# Refining a minibinder against D-ribose pyranase

The binder covers a surface of D-ribose pyranase made mostly of loops, where aromatic rings and prolines lie among charged side chains, with helix and strand residues alongside. The binder has 64 residues and three helices. All structures and binding outcomes here are computational estimates, and none has been measured.

Target sequence: MKTKGILHNDLSREVARLGHGDMLVITDRGFPFPRHENTVCIDVSVGRNLPRFVDVVKVVLEELEIEKVIIANETKTVSPHIYAELKEVISKVKNKGNDIVEENIPHPEFKDLVLNGALQGKEVKVFVKTGEFTPYANIILVSGVDF

Starting binder: SYYEDYKAYVQSHLEVVSGEYGVDKIQILEDEKAYVNDMYDDEEMAEEKAAYLKVIDEELAKAQ

Each design is made from the current lead, initially the starting binder, and is compared with it. Swaps always refer to binder residues.

1. With Y40F in the loop after helix 2 and M45E in helix 3, the predicted interface is much less stable. F40 still rests on target G30, but E45 trades methionine's contact with target R29 and G30 for a salt bridge to K129. Binder D42 loses its own bridge to that lysine and its contacts with target P32 and F33. The neighbouring acids may compete, though neither swap is tested alone.

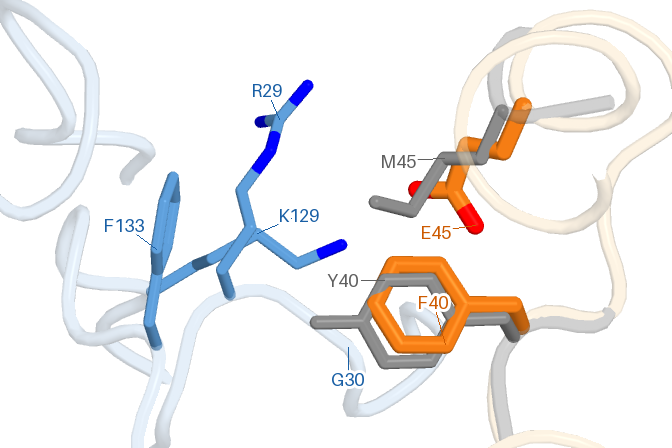
M45E and Y40F near target R29, G30, K129 and F133, with old side chains gray, new ones orange and target residues blue. Dashes in these pictures mark polar contacts in a single prediction; the text counts only contacts that most of the models share.

2. With M39Q in helix 2, the binder's modelled hold loosens. Methionine lies against target F31, H107 and K111. Glutamine gains a hydrogen bond to H107 but leaves F31 for P32. The new bond apparently does not repay the loss of nonpolar contact with the ring.

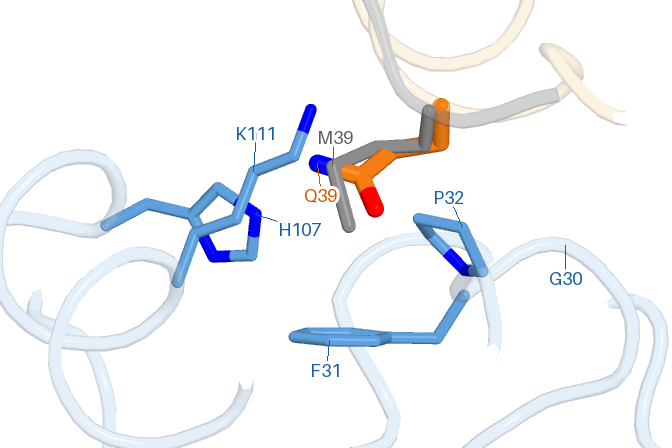
M39Q with target G30, F31, P32, H107 and K111.

3. With E32M in helix 2, the design is expected to outrank the current lead, and it takes over. Glutamate sits against target P135, which methionine only grazes. Elsewhere, binder V17 reaches target H81, binder Y40 reaches target R29, and binder Y9 exchanges packing against target T134 for a hydrogen bond to its backbone. Removing a charge beside a proline may help, but the local contacts do not explain the gain.

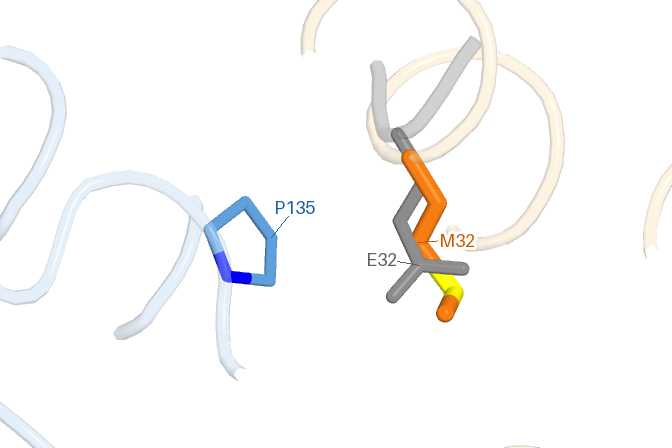
E32M beside target P135.

4. Variant Y21F, in helix 1, is predicted to be a poorer binder. Either ring lies against target P80 and H81. The hydroxyl seems to contribute something, but the contacts do not show what.

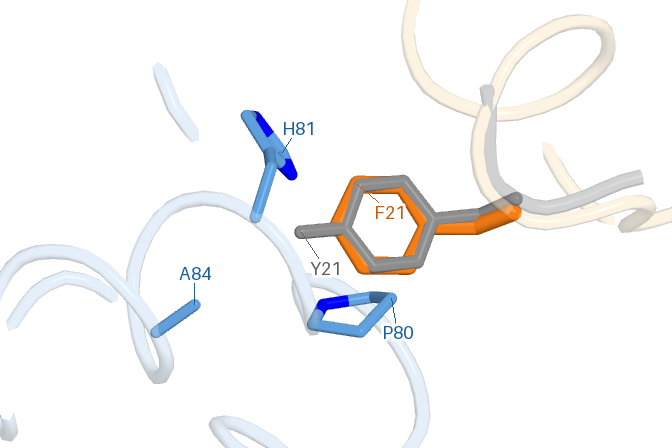
Y21F with target P80, H81 and A84.

5. For Y35F with M39E, both in helix 2, computed binding is far weaker than the current lead's. F35 keeps tyrosine's packing but cannot hydrogen-bond to target D28 and N138. E39 leaves target F31, bonds to H107 and forms a salt bridge with K111, while binder D38 loses its bridge to that lysine. Either swap could be costly.

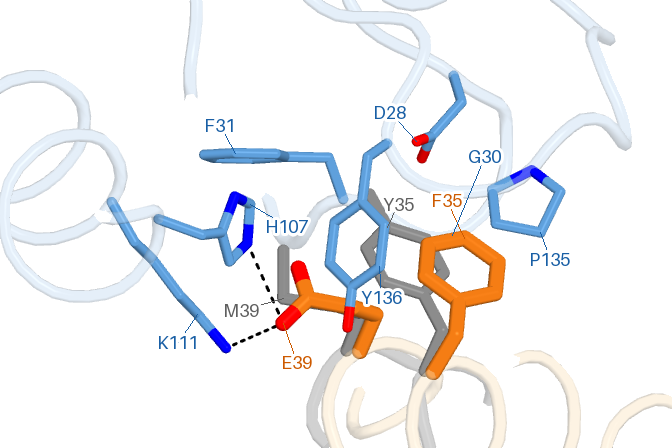
Y35F and M39E with target D28, G30, F31, H107, K111, P135 and Y136.

6. Pairing Y6Q in helix 1 with Y35F looks, in the prediction, like a long step backward. Q6 touches target F133 as tyrosine does, though binder Y52 loses contact with that ring. F35 again gives up the hydrogen bonds to target D28 and N138, making it the common suspect in this design and the previous one.

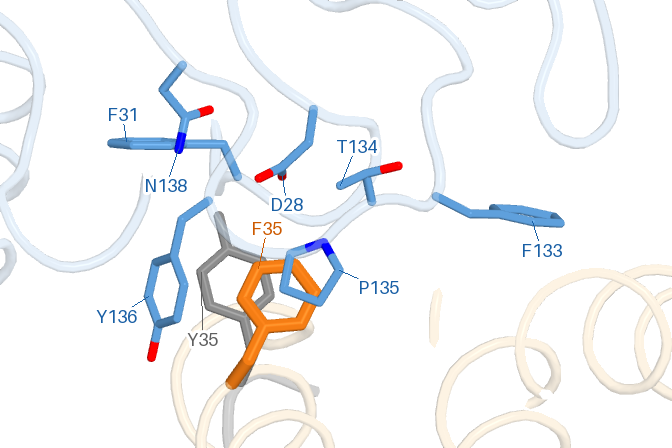
Y35F with target D28, F31, F133, T134, P135, Y136 and N138.

7. After Y35F alone, the modelled interface is far less stable. The ring stays against target D28 and P135, but the bonds to D28 and N138 disappear, along with the Y136 contact. Removing the hydroxyl is enough for a large loss, probably because it anchors helix 2 and satisfies polar groups that the ring covers. The paired designs therefore say little about M39E or Y6Q.

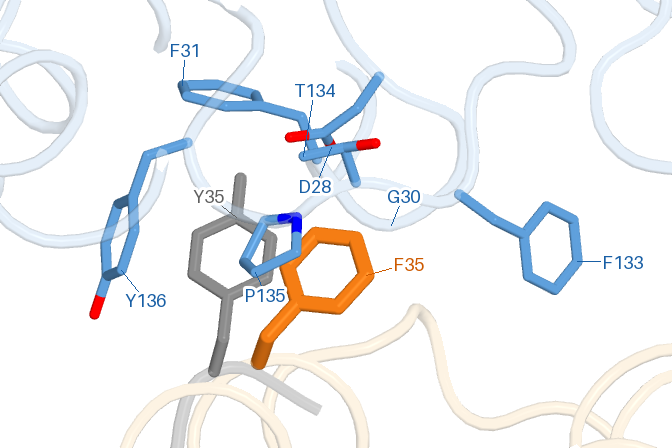
Y35F with target D28, G30, F31, F133, T134, P135 and Y136.

8. With V16T in helix 1, the predicted grip is essentially unchanged, so valine stays. Threonine has much the same branched shape and lies against target H81 in the same way, suggesting that this contact tolerates some polarity.

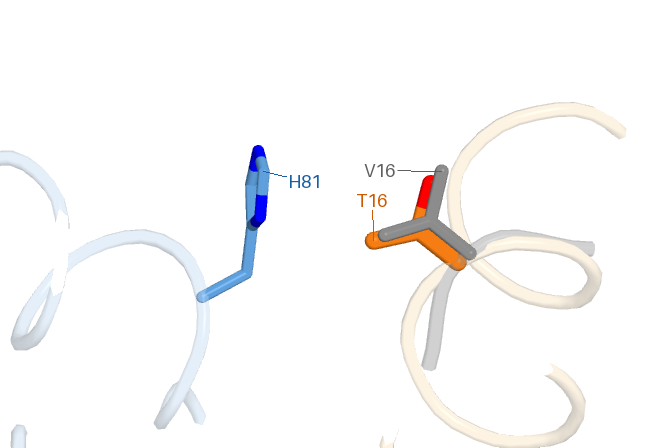
V16T beside target H81.

9. With Y52W in helix 3, the design is expected to rank alongside the current lead, which is retained. Both aromatic side chains meet target F133. Binder Y2 picks up target R48, while binder D42 loses its bond to the backbone of target F33. The larger ring seems to fit without adding much.

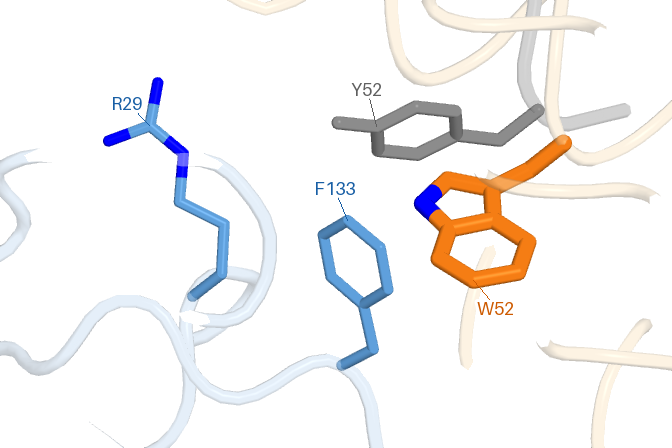
Y52W with target R29 and F133.

10. The variant carrying H13Y in helix 1 and Y40N in the loop is predicted to be a severely compromised binder. In the current lead, H13 only brushes target H81, T134 and P135, while Y40 covers target R29 and G30. The variant cannot be placed reliably on the target, so its contacts are unknown and the swaps cannot be told apart.

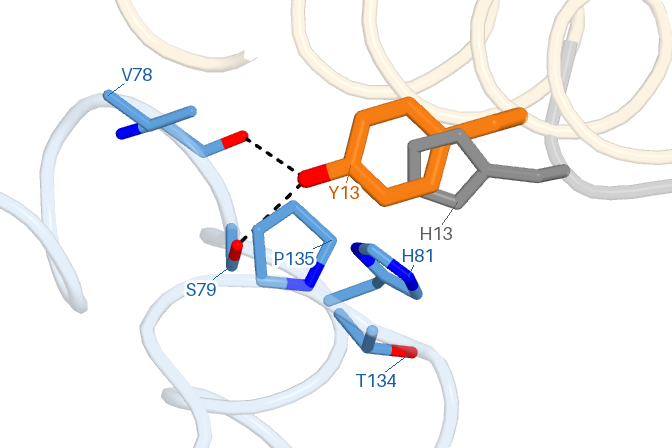
H13Y with target V78, S79, H81, T134 and P135.

11. For Y40Q alone, predicted binding is far weaker than the current lead's. Again no trustworthy binding arrangement emerges. Glycine has no side chain, so target G30 offers exposed backbone for a flat ring to cover, which a flexible amide may do poorly. That could also account for the design with Y40N, although the earlier design with Y40F shows that keeping a ring is no guarantee.

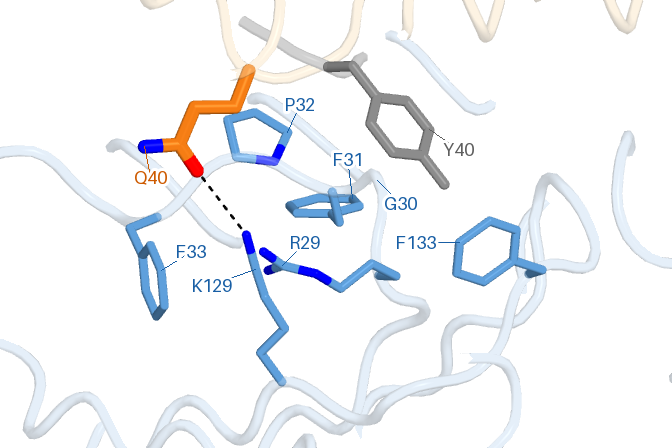
Y40Q with target R29, G30, F31, P32, F33, K129 and F133.

12. Y9F in helix 1 with I28V in helix 2 looks like an improvement in the model, and becomes the current lead, with E32M carried along. F9 gives up tyrosine's hydrogen bonds to target T134 and nestles against both F133 and T134. Binder M32 now settles on target P135, and binder M45 on target G30. Residue 28 has no lasting target contact before or after. Better nonpolar fit is a plausible cause, but neither swap can take the credit alone.

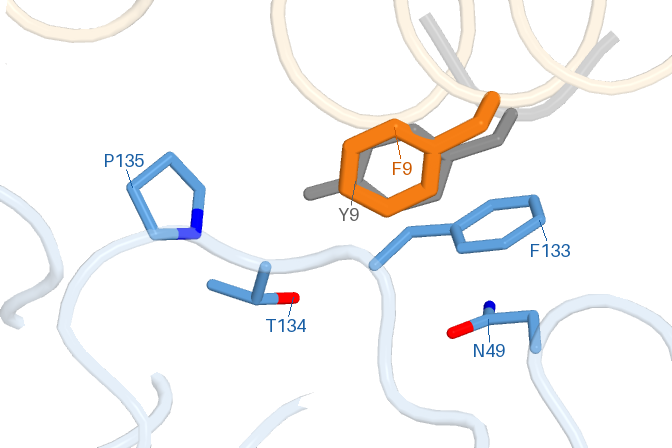
Y9F with target N49, F133, T134 and P135.

13. After Y6L in helix 1, the computed interface is about as stable as before, and tyrosine stays. Leucine meets target F133 just as the ring does, so this position apparently does not need an aromatic side chain.

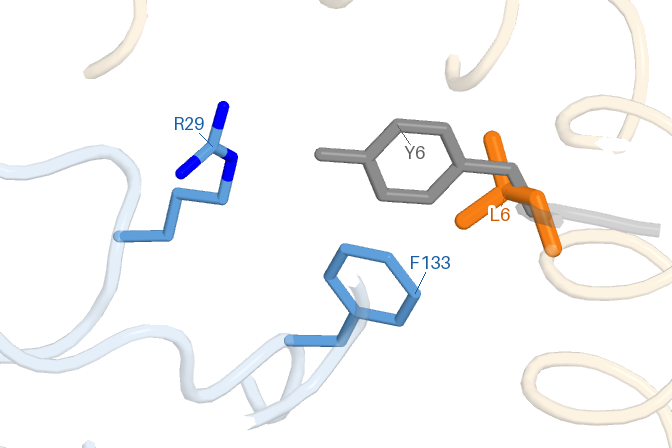
Y6L with target R29 and F133.

14. With V16S in helix 1 and M45W in helix 3, the predicted hold loosens sharply. The smaller serine hardly reaches target H81. Tryptophan leaves target R29 and spreads over G30, P32 and K129, while binder D42 loses its links to P32, F33 and K129. As in the design with M45E, residue 45 may be intruding on D42's partners, though V16S could share the cost.

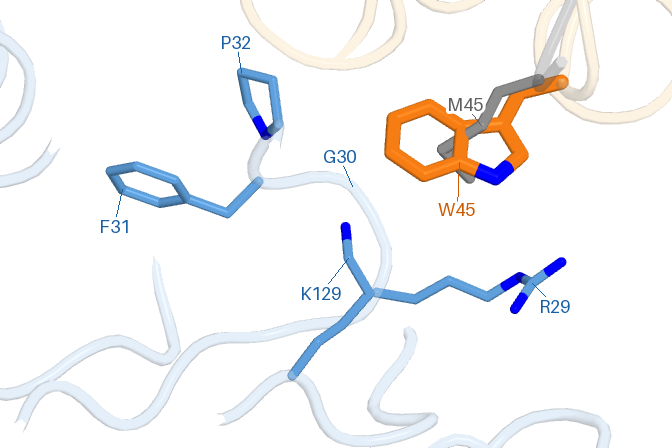
M45W with target R29, G30, F31, P32 and K129.

15. With F9R and Y21L, both in helix 1, the design is expected to rank below the current lead. R9 keeps target F133 but loses T134, and L21 keeps target P80 but loses H81. Binder H13 gains a hydrogen bond to the backbone of target V78, which apparently does not offset the reduced coverage. Either swap may be responsible.

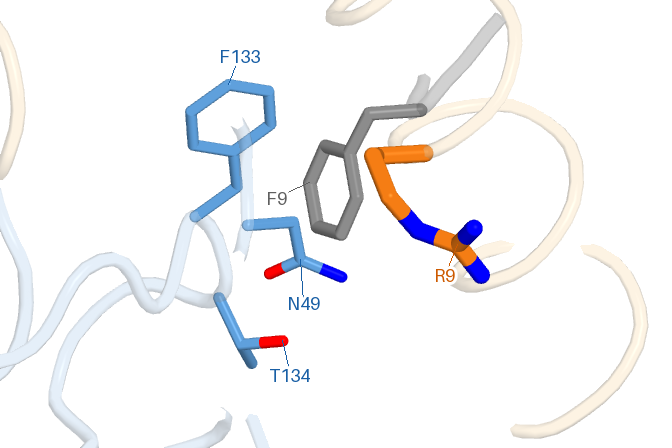
F9R with target N49, F133 and T134.

16. The variant with V17L in helix 1 and Y35R in helix 2 is modelled as a much poorer binder. No dependable placement is found for it. In the current lead, V17 only skims target V78, P80 and H81, whereas Y35 bonds to target D28 and N138. Arginine could in principle pair with D28, but probably cannot reproduce tyrosine's geometry. The effect of V17L remains unknown.

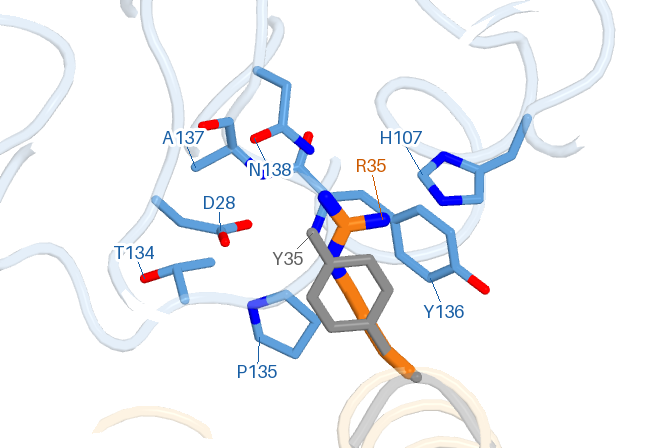
Y35R, laid onto the earlier design's pose, with target D28, H107, T134, P135, Y136, A137 and N138.

17. For E48W in helix 3, computed binding is weaker than the current lead's. Glutamate lies along target R29 and forms a salt bridge with it. Tryptophan abandons the arginine for target F133, and the added aromatic contact seems a poor exchange for the charge pair.

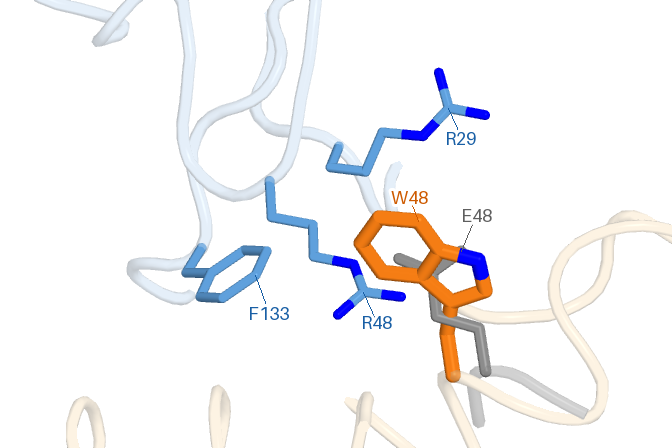
E48W with target R29, R48 and F133.

18. M39R in helix 2 with M45D in helix 3 looks like a major setback in the prediction. R39 forms a salt bridge with target D28 and a hydrogen bond to H107, but leaves K111. The short D45 loses methionine's contact with target R29 and G30. The whole binder shifts, and its D5 separates from target R48 and F133. New polar bonds do not rescue the design, and the blame cannot be divided.

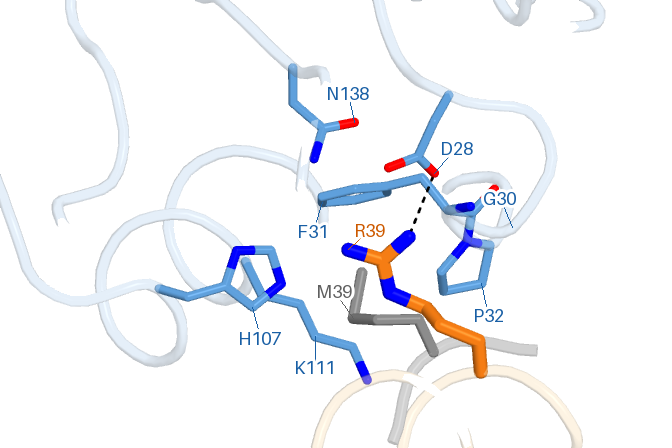
M39R with target D28, G30, F31, P32, H107, K111 and N138.

The best design overall is the one from step 12, carrying Y9F, I28V and E32M. Its interface is modelled with confidence, and it is predicted to bind far better than the starting binder.

Final binder: SYYEDYKAFVQSHLEVVSGEYGVDKIQVLEDMKAYVNDMYDDEEMAEEKAAYLKVIDEELAKAQ

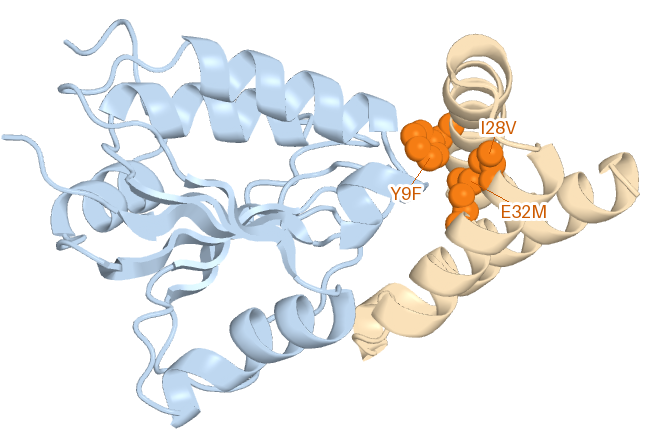
The final complex, with the target pale blue, the binder pale orange and side chains that differ from the start as orange spheres.

The predictions favor a binder anchored by Y35, with its hydroxyl bonded to target D28 and N138, and by the Y40 ring over target G30. They also favor binder Y21 against target P80 and H81, methionine at binder 39 against target F31, and an acid at binder 48 facing target R29. Nonpolar side chains at binder 9 and 32 appear to suit the target stretch from F133 to P135, although F9 arrives only together with V28. Binder D5, D38 and D42 supply salt bridges to target R48, K111 and K129, but are never swapped themselves.

Binder positions 6, 16 and 52 accept leucine, threonine and tryptophan respectively, with no predicted gain. Methionine is the safest choice at binder 45, since every design with an acid or a bulky ring there fares far worse, though always with a second swap. Above all, the predictions argue against removing the Y35 hydroxyl, replacing Y40 with an amide, or adding contacts that displace existing ones.